# Designing a minibinder against a Streptomyces flavin reductase family protein

The target is a flavin reductase family protein from Streptomyces.

Target sequence: MTALGVAPAAPHTDVSQDFRHLMKMWPSGVSVVTTQVDGAPYGFTASSFTSVSMHPPMISVCLDRSARCAPAFAEADWISVNVLGSHQDGLAGRFASKLDDKFNGLTVVEGAGGAPAFPDSLGVIECRLDRVIPAGDHLILLANVHRATHLGASEPLAYYRSAFAEVSPRERAR

Starting minibinder: MEEELKKIAEDFLKIYTDGDTRRVTSGNEIFLVIAIKKGPNTYRVEVRDENNKLIGSFLLKKD

Backbone model:
């Protein structure tokens, strides 16, 4: 059905629609998650990236089971979470698209396990996959953080109300 | 060419300073790149082709 894949119709209000509406109001960062399997790179755009644990450092990210790259991530050992900067909405759109060769013409540095890192990103988190967990119409990729690198001073790319957005910290009174 | 190689070296240095050689893909080409520490924030970044032939060497600072 949609990215969230919730159950069909609820009583008076459609639970699927209410849930989808509320989740659009939930702002997130944007990442491109990459891997390499048998010498071939794969990647997808995710707004579901979150930290899970500090001891040990762990993250999770969700991937639609129907995505063409899902089989690659199900057998991957290493992934890179490329945390996008505000200038990278084009890259986000590219890895959310159905293009056959999403890496054509891009500059990447091959990280742990060959997983591509984008040098113009806000940061790169190199991870060893711990588990791939089926959850409804998605896979949860649970991974141990191997290395985290902050790359620049760019502002983060956000996703809010089905659109890319900018984030500004609020000024604080002293 | 030199400008393109320097960009590759700069992009690499953003991510890795650990002295290990890694692959960088730019367009349709693959490069082998290493950053060799020369001072507190200074690195010699060497760019090689797939045959391990040195094709660029840059003294760069990482801020």

All structures here were computed rather than measured, and every statement about binding is a prediction drawn from a modelled interface.

## 1. I15→L + G27→D

In the binder's helix, I15 lay against target V109, P119 and L151 and made a backbone hydrogen bond with R147. Binder G27, in a loop, only grazed target G105 and L106. With both substituted, the design scored above the starting one and became the best so far.

L15 kept the isoleucine's contacts and added target V124, while D27 stayed peripheral. The salt bridge from binder K14 to target D120 disappeared. Leucine branches farther from the backbone and may have fitted this hydrophobic patch better, although neither substitution was tested alone.

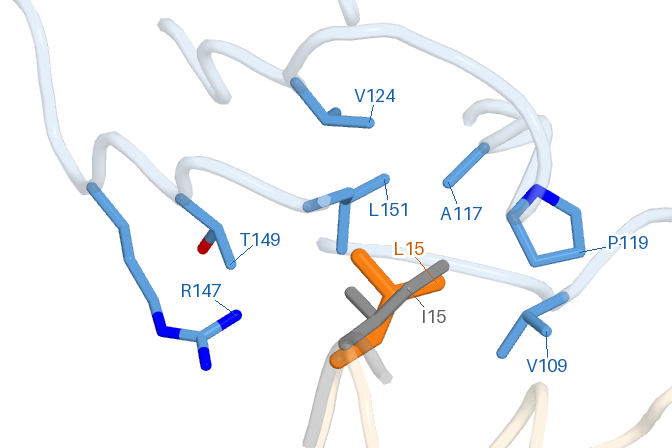
I15→L near target V109, P119, V124 and L151, with the old side chain in gray, the new one in orange and target residues in blue. These views use one predicted model apiece and draw its polar contacts as dashes; the text goes by what most predictions agree on, which may be fewer bonds.

## 2. S26→K

Binder S26, on the first strand, rested against target T107 and hydrogen-bonded to it. The predicted effect of lysine here was negative.

K26 still touched T107 but made no hydrogen bond, and binder R23 lost its salt bridge to target E110. Losing both polar contacts may have been costly in this background, but the serine's share of that cost was unclear.

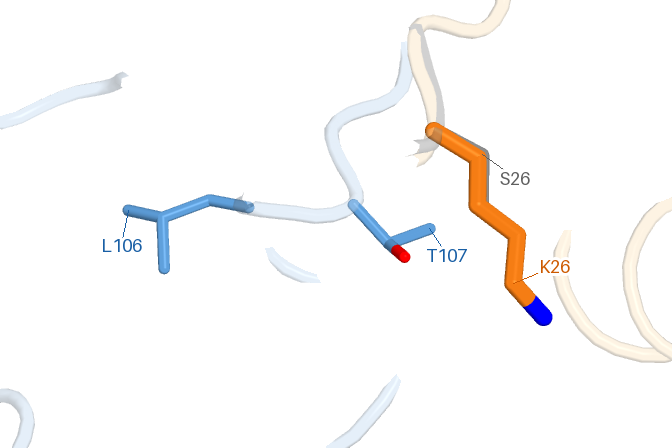
S26→K beside target L106 and T107.

## 3. D11→A + V24→F

D11 in the binder's helix contacted target P119, and V24 on its first strand contacted target V109. The design carrying both substitutions scored far below the best so far.

A11 still met P119, F24 reached T107 as well as V109, and binder R22 gained a hydrogen bond to the backbone of target E110. These contacts did not explain the drop. The ring may have crowded the interface, but this design could not separate the two changes.

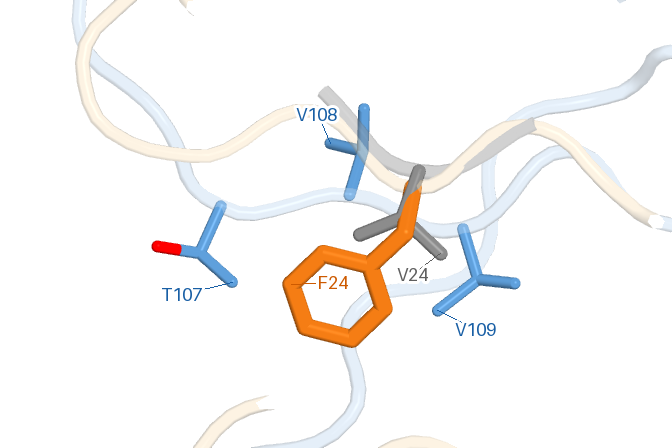
V24→F with target T107, V108 and V109.

## 4. V24→F

Here phenylalanine alone replaced binder V24, the valine lying against target V109. The predicted effect was negative, though less so than for the pair.

F24 again reached T107 and V109, and R22 again bonded to the target's E110 backbone, but binder S26 lost all contact with T107. Valine is compact and well suited to strands, so the larger ring probably disturbed the fit between the chains.

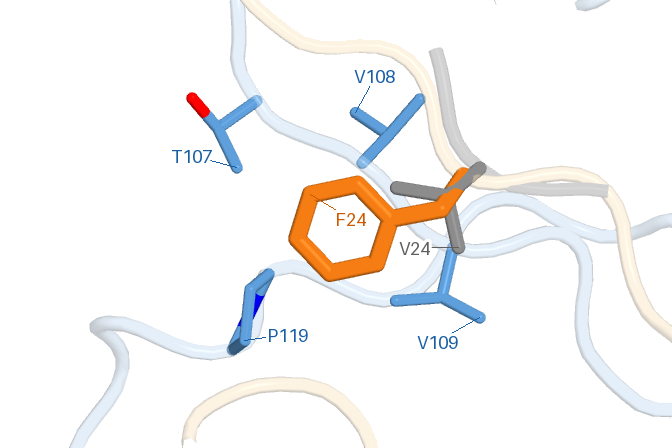
V24→F among target T107, V108, V109 and P119.

## 5. S26→F + N28→R

Binder S26 hydrogen-bonded to target T107, while N28, in the following loop, bonded to target N104 and the backbone of G105. Together, the substitutions scored below the best design so far.

F26 lay against T107 without a hydrogen bond. R28 touched and bonded to N104 but lost G105. Asparagine's short amide may suit this target loop better than a long, flexible arginine, though either substitution could have caused the decline.

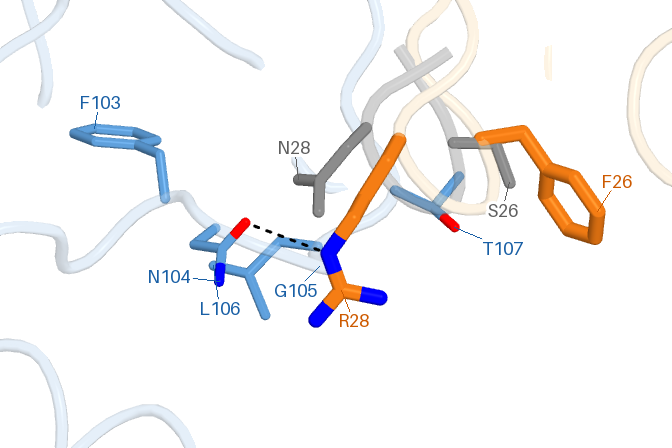
S26→F and N28→R beside target N104, G105, L106 and T107.

## 6. D11→W

Tryptophan replaced binder D11, the helix residue touching target P119. Its predicted effect was negative.

W11 kept P119 and extended to target T107. Aromatic rings often stack well on proline, yet the wider contact brought no benefit. The indole may have been too bulky for this spot.

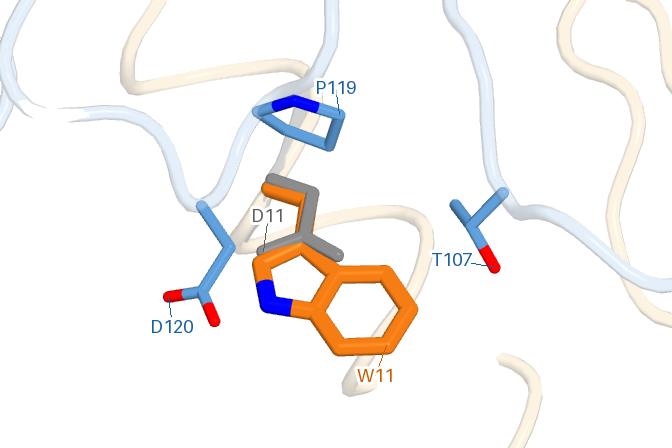
D11→W near target T107, P119 and D120.

## 7. R22→E

Binder R22, on the first strand, only brushed target E110 and G111. Reversing its charge had a strongly negative predicted effect.

The complex could no longer be modelled with confidence, so there were no new contacts to interpret. A glutamate near target E110 would plausibly be repelled where arginine was attracted. Charge acts over a distance, so even a lightly contacting residue can matter.

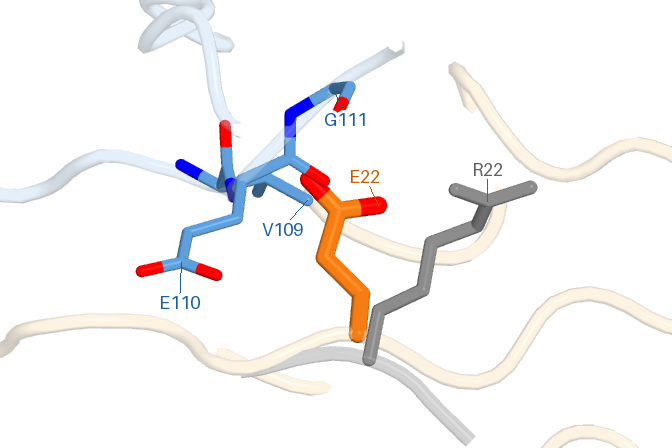
R22→E laid onto the earlier design's pose, near target V109, E110 and G111.

## 8. Y16→F

Y16, in the loop after the binder's helix, lay against target V109 and R147 and hydrogen-bonded to E126. Phenylalanine, which lacks only the hydroxyl, scored below the best design so far.

F16 touched V109, A117 and E126, but the hydrogen bond was gone. Elsewhere, binder K14 regained its salt bridge to target D120, L15 reached target A117 and D18 reached target R147, while S26 no longer nestled against T107. The gains did not compensate, suggesting that the bond between the hydroxyl and the E126 carboxylate was valuable.

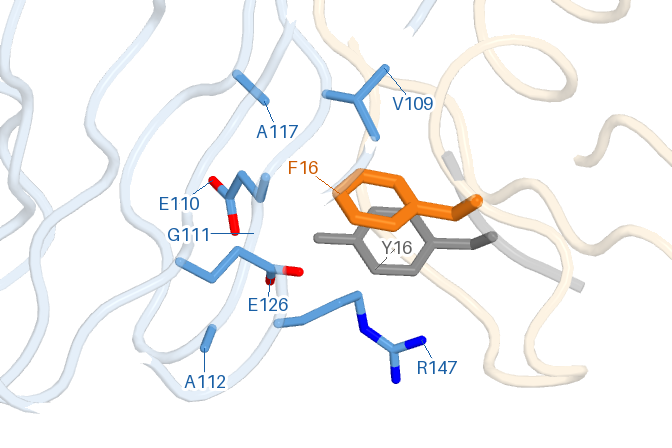
Y16→F with target V109, A117, E126 and R147.

## 9. T25→I

Binder T25 paired with target V108 through a backbone hydrogen bond, joining the binder's first strand to a target strand. The predicted effect of isoleucine was positive, and this became the best design so far, carrying L15, D27 and I25.

I25 preserved the pairing and added side-chain contact with V108 and E110, although binder S26 no longer pressed against T107. Like threonine, isoleucine is β-branched and favors strands. Its larger nonpolar surface probably covered V108 and the aliphatic part of E110 more effectively.

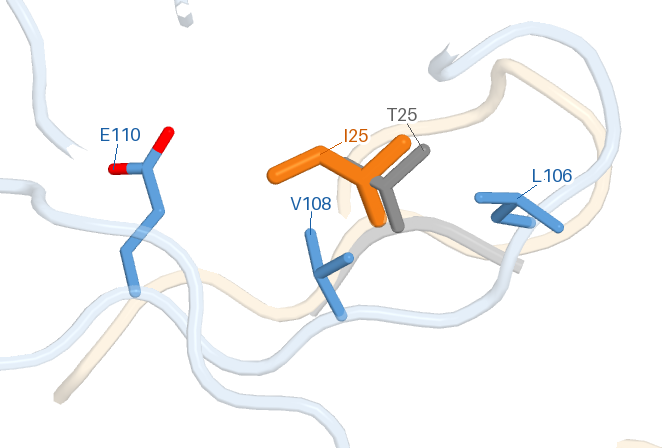
T25→I beside target L106, V108 and E110.

## 10. D11→A

Binder D11 touched target P119 and sat near the like charge of D120. With alanine there, the design scored level with the best so far, and the substitution was not kept.

A11 retained P119, and binder S26 settled back against T107. Removing the possible repulsion gave no clear gain, so the aspartate seemed to matter little. This made alanine alone an unlikely cause of the large drop in design 3, although the background differed.

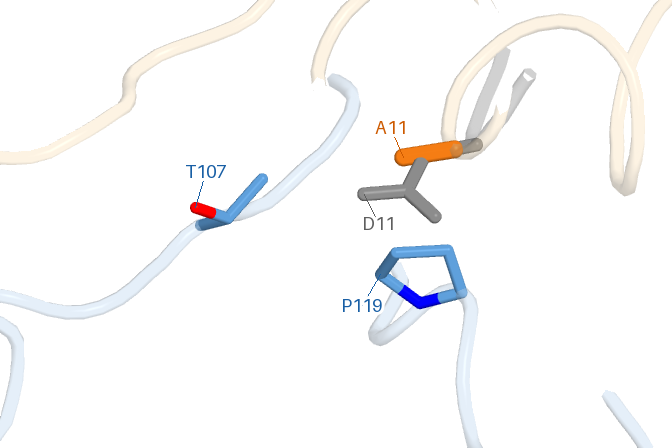
D11→A near target T107 and P119.

## 11. Y16→D + I25→T

In the best design so far, binder Y16 contacted target V109, G111, E126 and R147 and hydrogen-bonded to E126. Binder I25 paired with V108 and covered V108 and E110. Substituting both had a large negative predicted effect.

No reliable bound arrangement emerged. Threonine at 25 had supported a complex earlier, which made D16 the stronger suspect, though it was not isolated. Aspartate removed the ring and would have put a negative charge near E126.

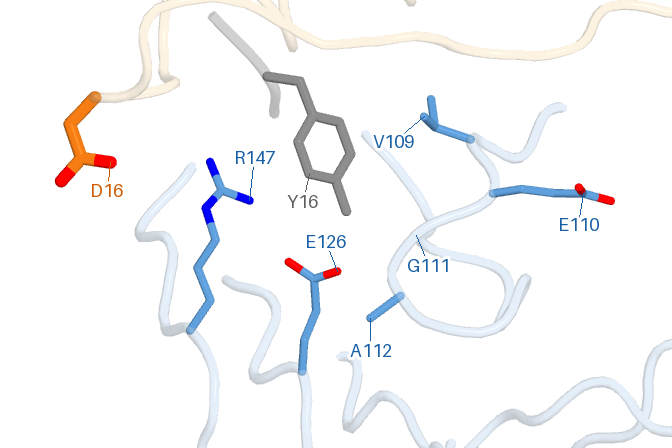
Y16→D laid onto the earlier design's pose, near target V109, G111, E126 and R147.

## 12. F12→Y + I30→T

F12 in the binder's helix lay against target V109, whereas I30, on its second strand, had no consistent contact with the target. This design scored far below the best so far.

Its placement on the target was too uncertain to read contacts from. Tyrosine may have pushed a hydroxyl into nonpolar surroundings, or threonine may have weakened the binder's own fold. The two explanations could not be distinguished.

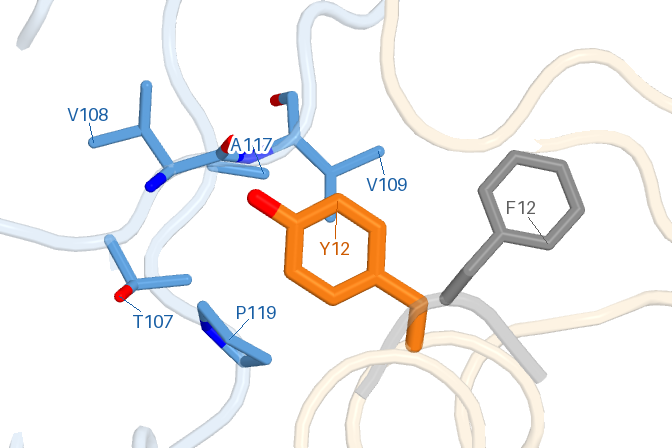
F12→Y laid onto the earlier design's pose, near target T107, V109, A117 and P119.

## 13. S26→K + I34→V

Binder S26 now met target T107 only through its hydrogen bond, and I34, on the second strand, made no lasting target contact. The predicted effect of the pair was neutral, and neither was kept.

K26 leaned on T107 without the hydrogen bond, while V34 stayed off the interface. Unlike in design 2, no loss of the salt bridge between binder R23 and target E110 accompanied the lysine.

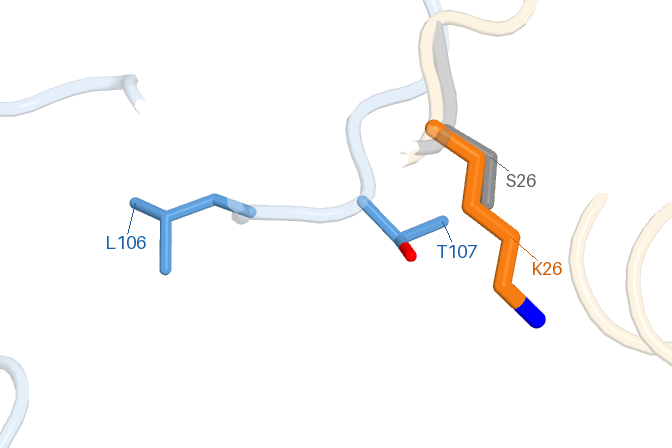
S26→K next to target L106 and T107.

## 14. S26→K + K61→R

Lysine again replaced binder S26, the partner of target T107, and arginine replaced K61, a residue on the binder's fourth strand with no regular target contact. The design scored about even with the best so far, which stayed unchanged.

K26 again exchanged the hydrogen bond for simple contact with T107. R61 preserved the positive charge and did not engage the target, so little effect would be expected from it.

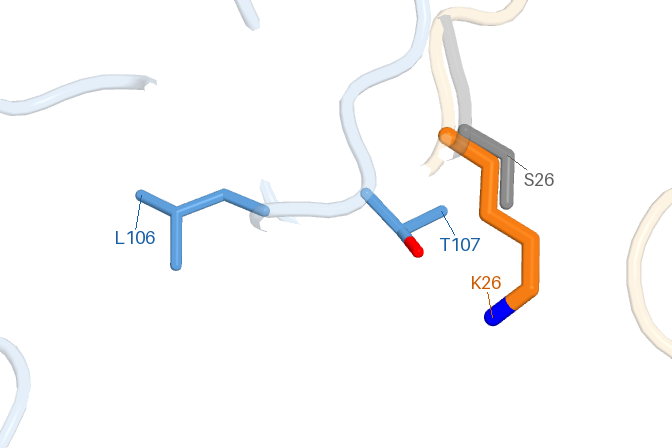
S26→K shown with target L106 and T107.

## 15. I25→Y

Binder I25 paired with the backbone of target V108 and lay across V108 and E110. For tyrosine, the predicted effect was negative.

Y25 kept all these contacts and added a hydrogen bond to E110, so the contacts alone did not account for the result. An exposed hydrogen bond competes with water and may add little, while the flat ring may have fitted less snugly than isoleucine.

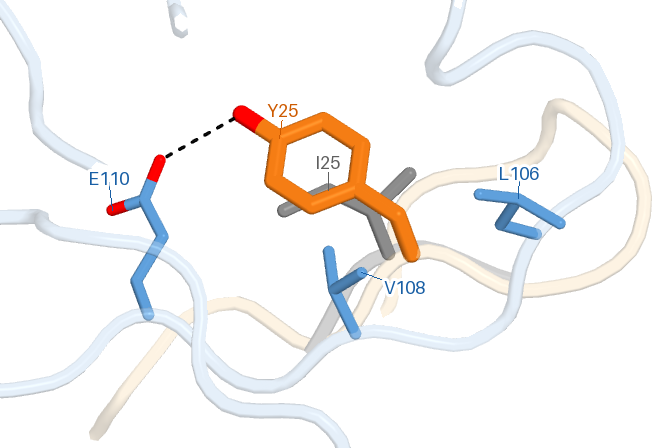
I25→Y beside target L106, V108 and E110.

## 16. S26→K

This time the substitution of binder S26, hydrogen-bonded to target T107, was made alone. The design scored essentially the same as the best so far and did not replace it.

K26 touched T107 without bonding to it, as in designs 13 and 14. The same substitution had been unfavorable before I25 was introduced. The added packing at 25 may have steadied the strand enough to make the serine dispensable.

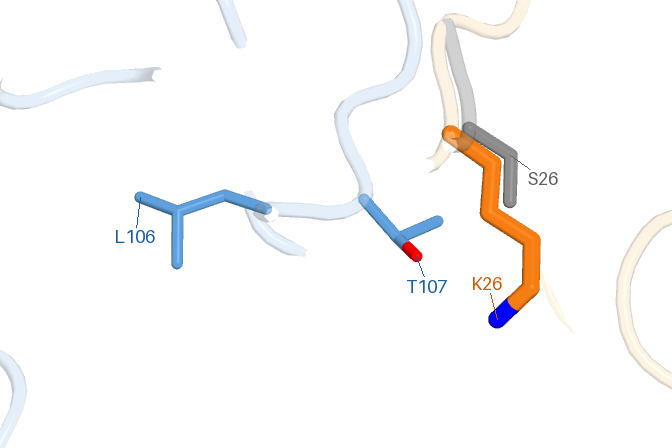
S26→K alongside target L106 and T107.

## What the predictions favor for this target

The best design overall was design 9, with I15→L + G27→D + T25→I. It scored far above the starting design, and its interface was predicted with confidence.

Final sequence: MEEELKKIAEDFLKLYTDGDTRRVISDNEIFLVIAIKKGPNTYRVEVRDENNKLIGSFLLKKD

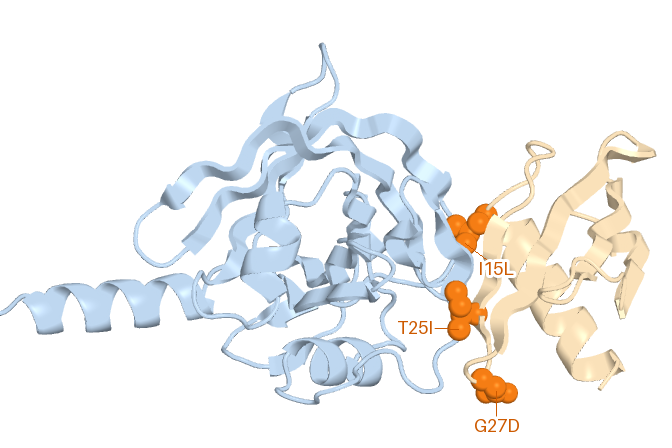
The whole final complex, with the target in pale blue, the binder in pale orange and the side chains that differ from the start as orange spheres.

The predictions favored a binder strand paired with the target's, through backbone hydrogen bonds from R23 to target E110 and from I25 to target V108. This strand did best with a compact valine at 24 and a branched, nonpolar isoleucine at 25. Positive charge suited the region near E110, where R23 formed a salt bridge and R22 lay close by. At the other end, N28 bonded to target N104 and G105, while position 26 accepted serine or lysine once I25 was present.

Beside the strand, the favored design covered target V109 with F12, L15, Y16 and V24. L15 extended this hydrophobic contact to target A117, P119, V124 and L151, and binder K14 formed a salt bridge with target D120. Position 16 did best with tyrosine, which supplied both a ring and a hydrogen bond to target E126.

The predictions argued against aromatic bulk at binder positions 11, 24 and 25, negative charge at 22, and loss of the hydroxyl at 16. Aspartate at 16, tyrosine at 12, threonine at 30, phenylalanine at 26 and arginine at 28 also warranted caution, though each appeared only in an unfavorable pair.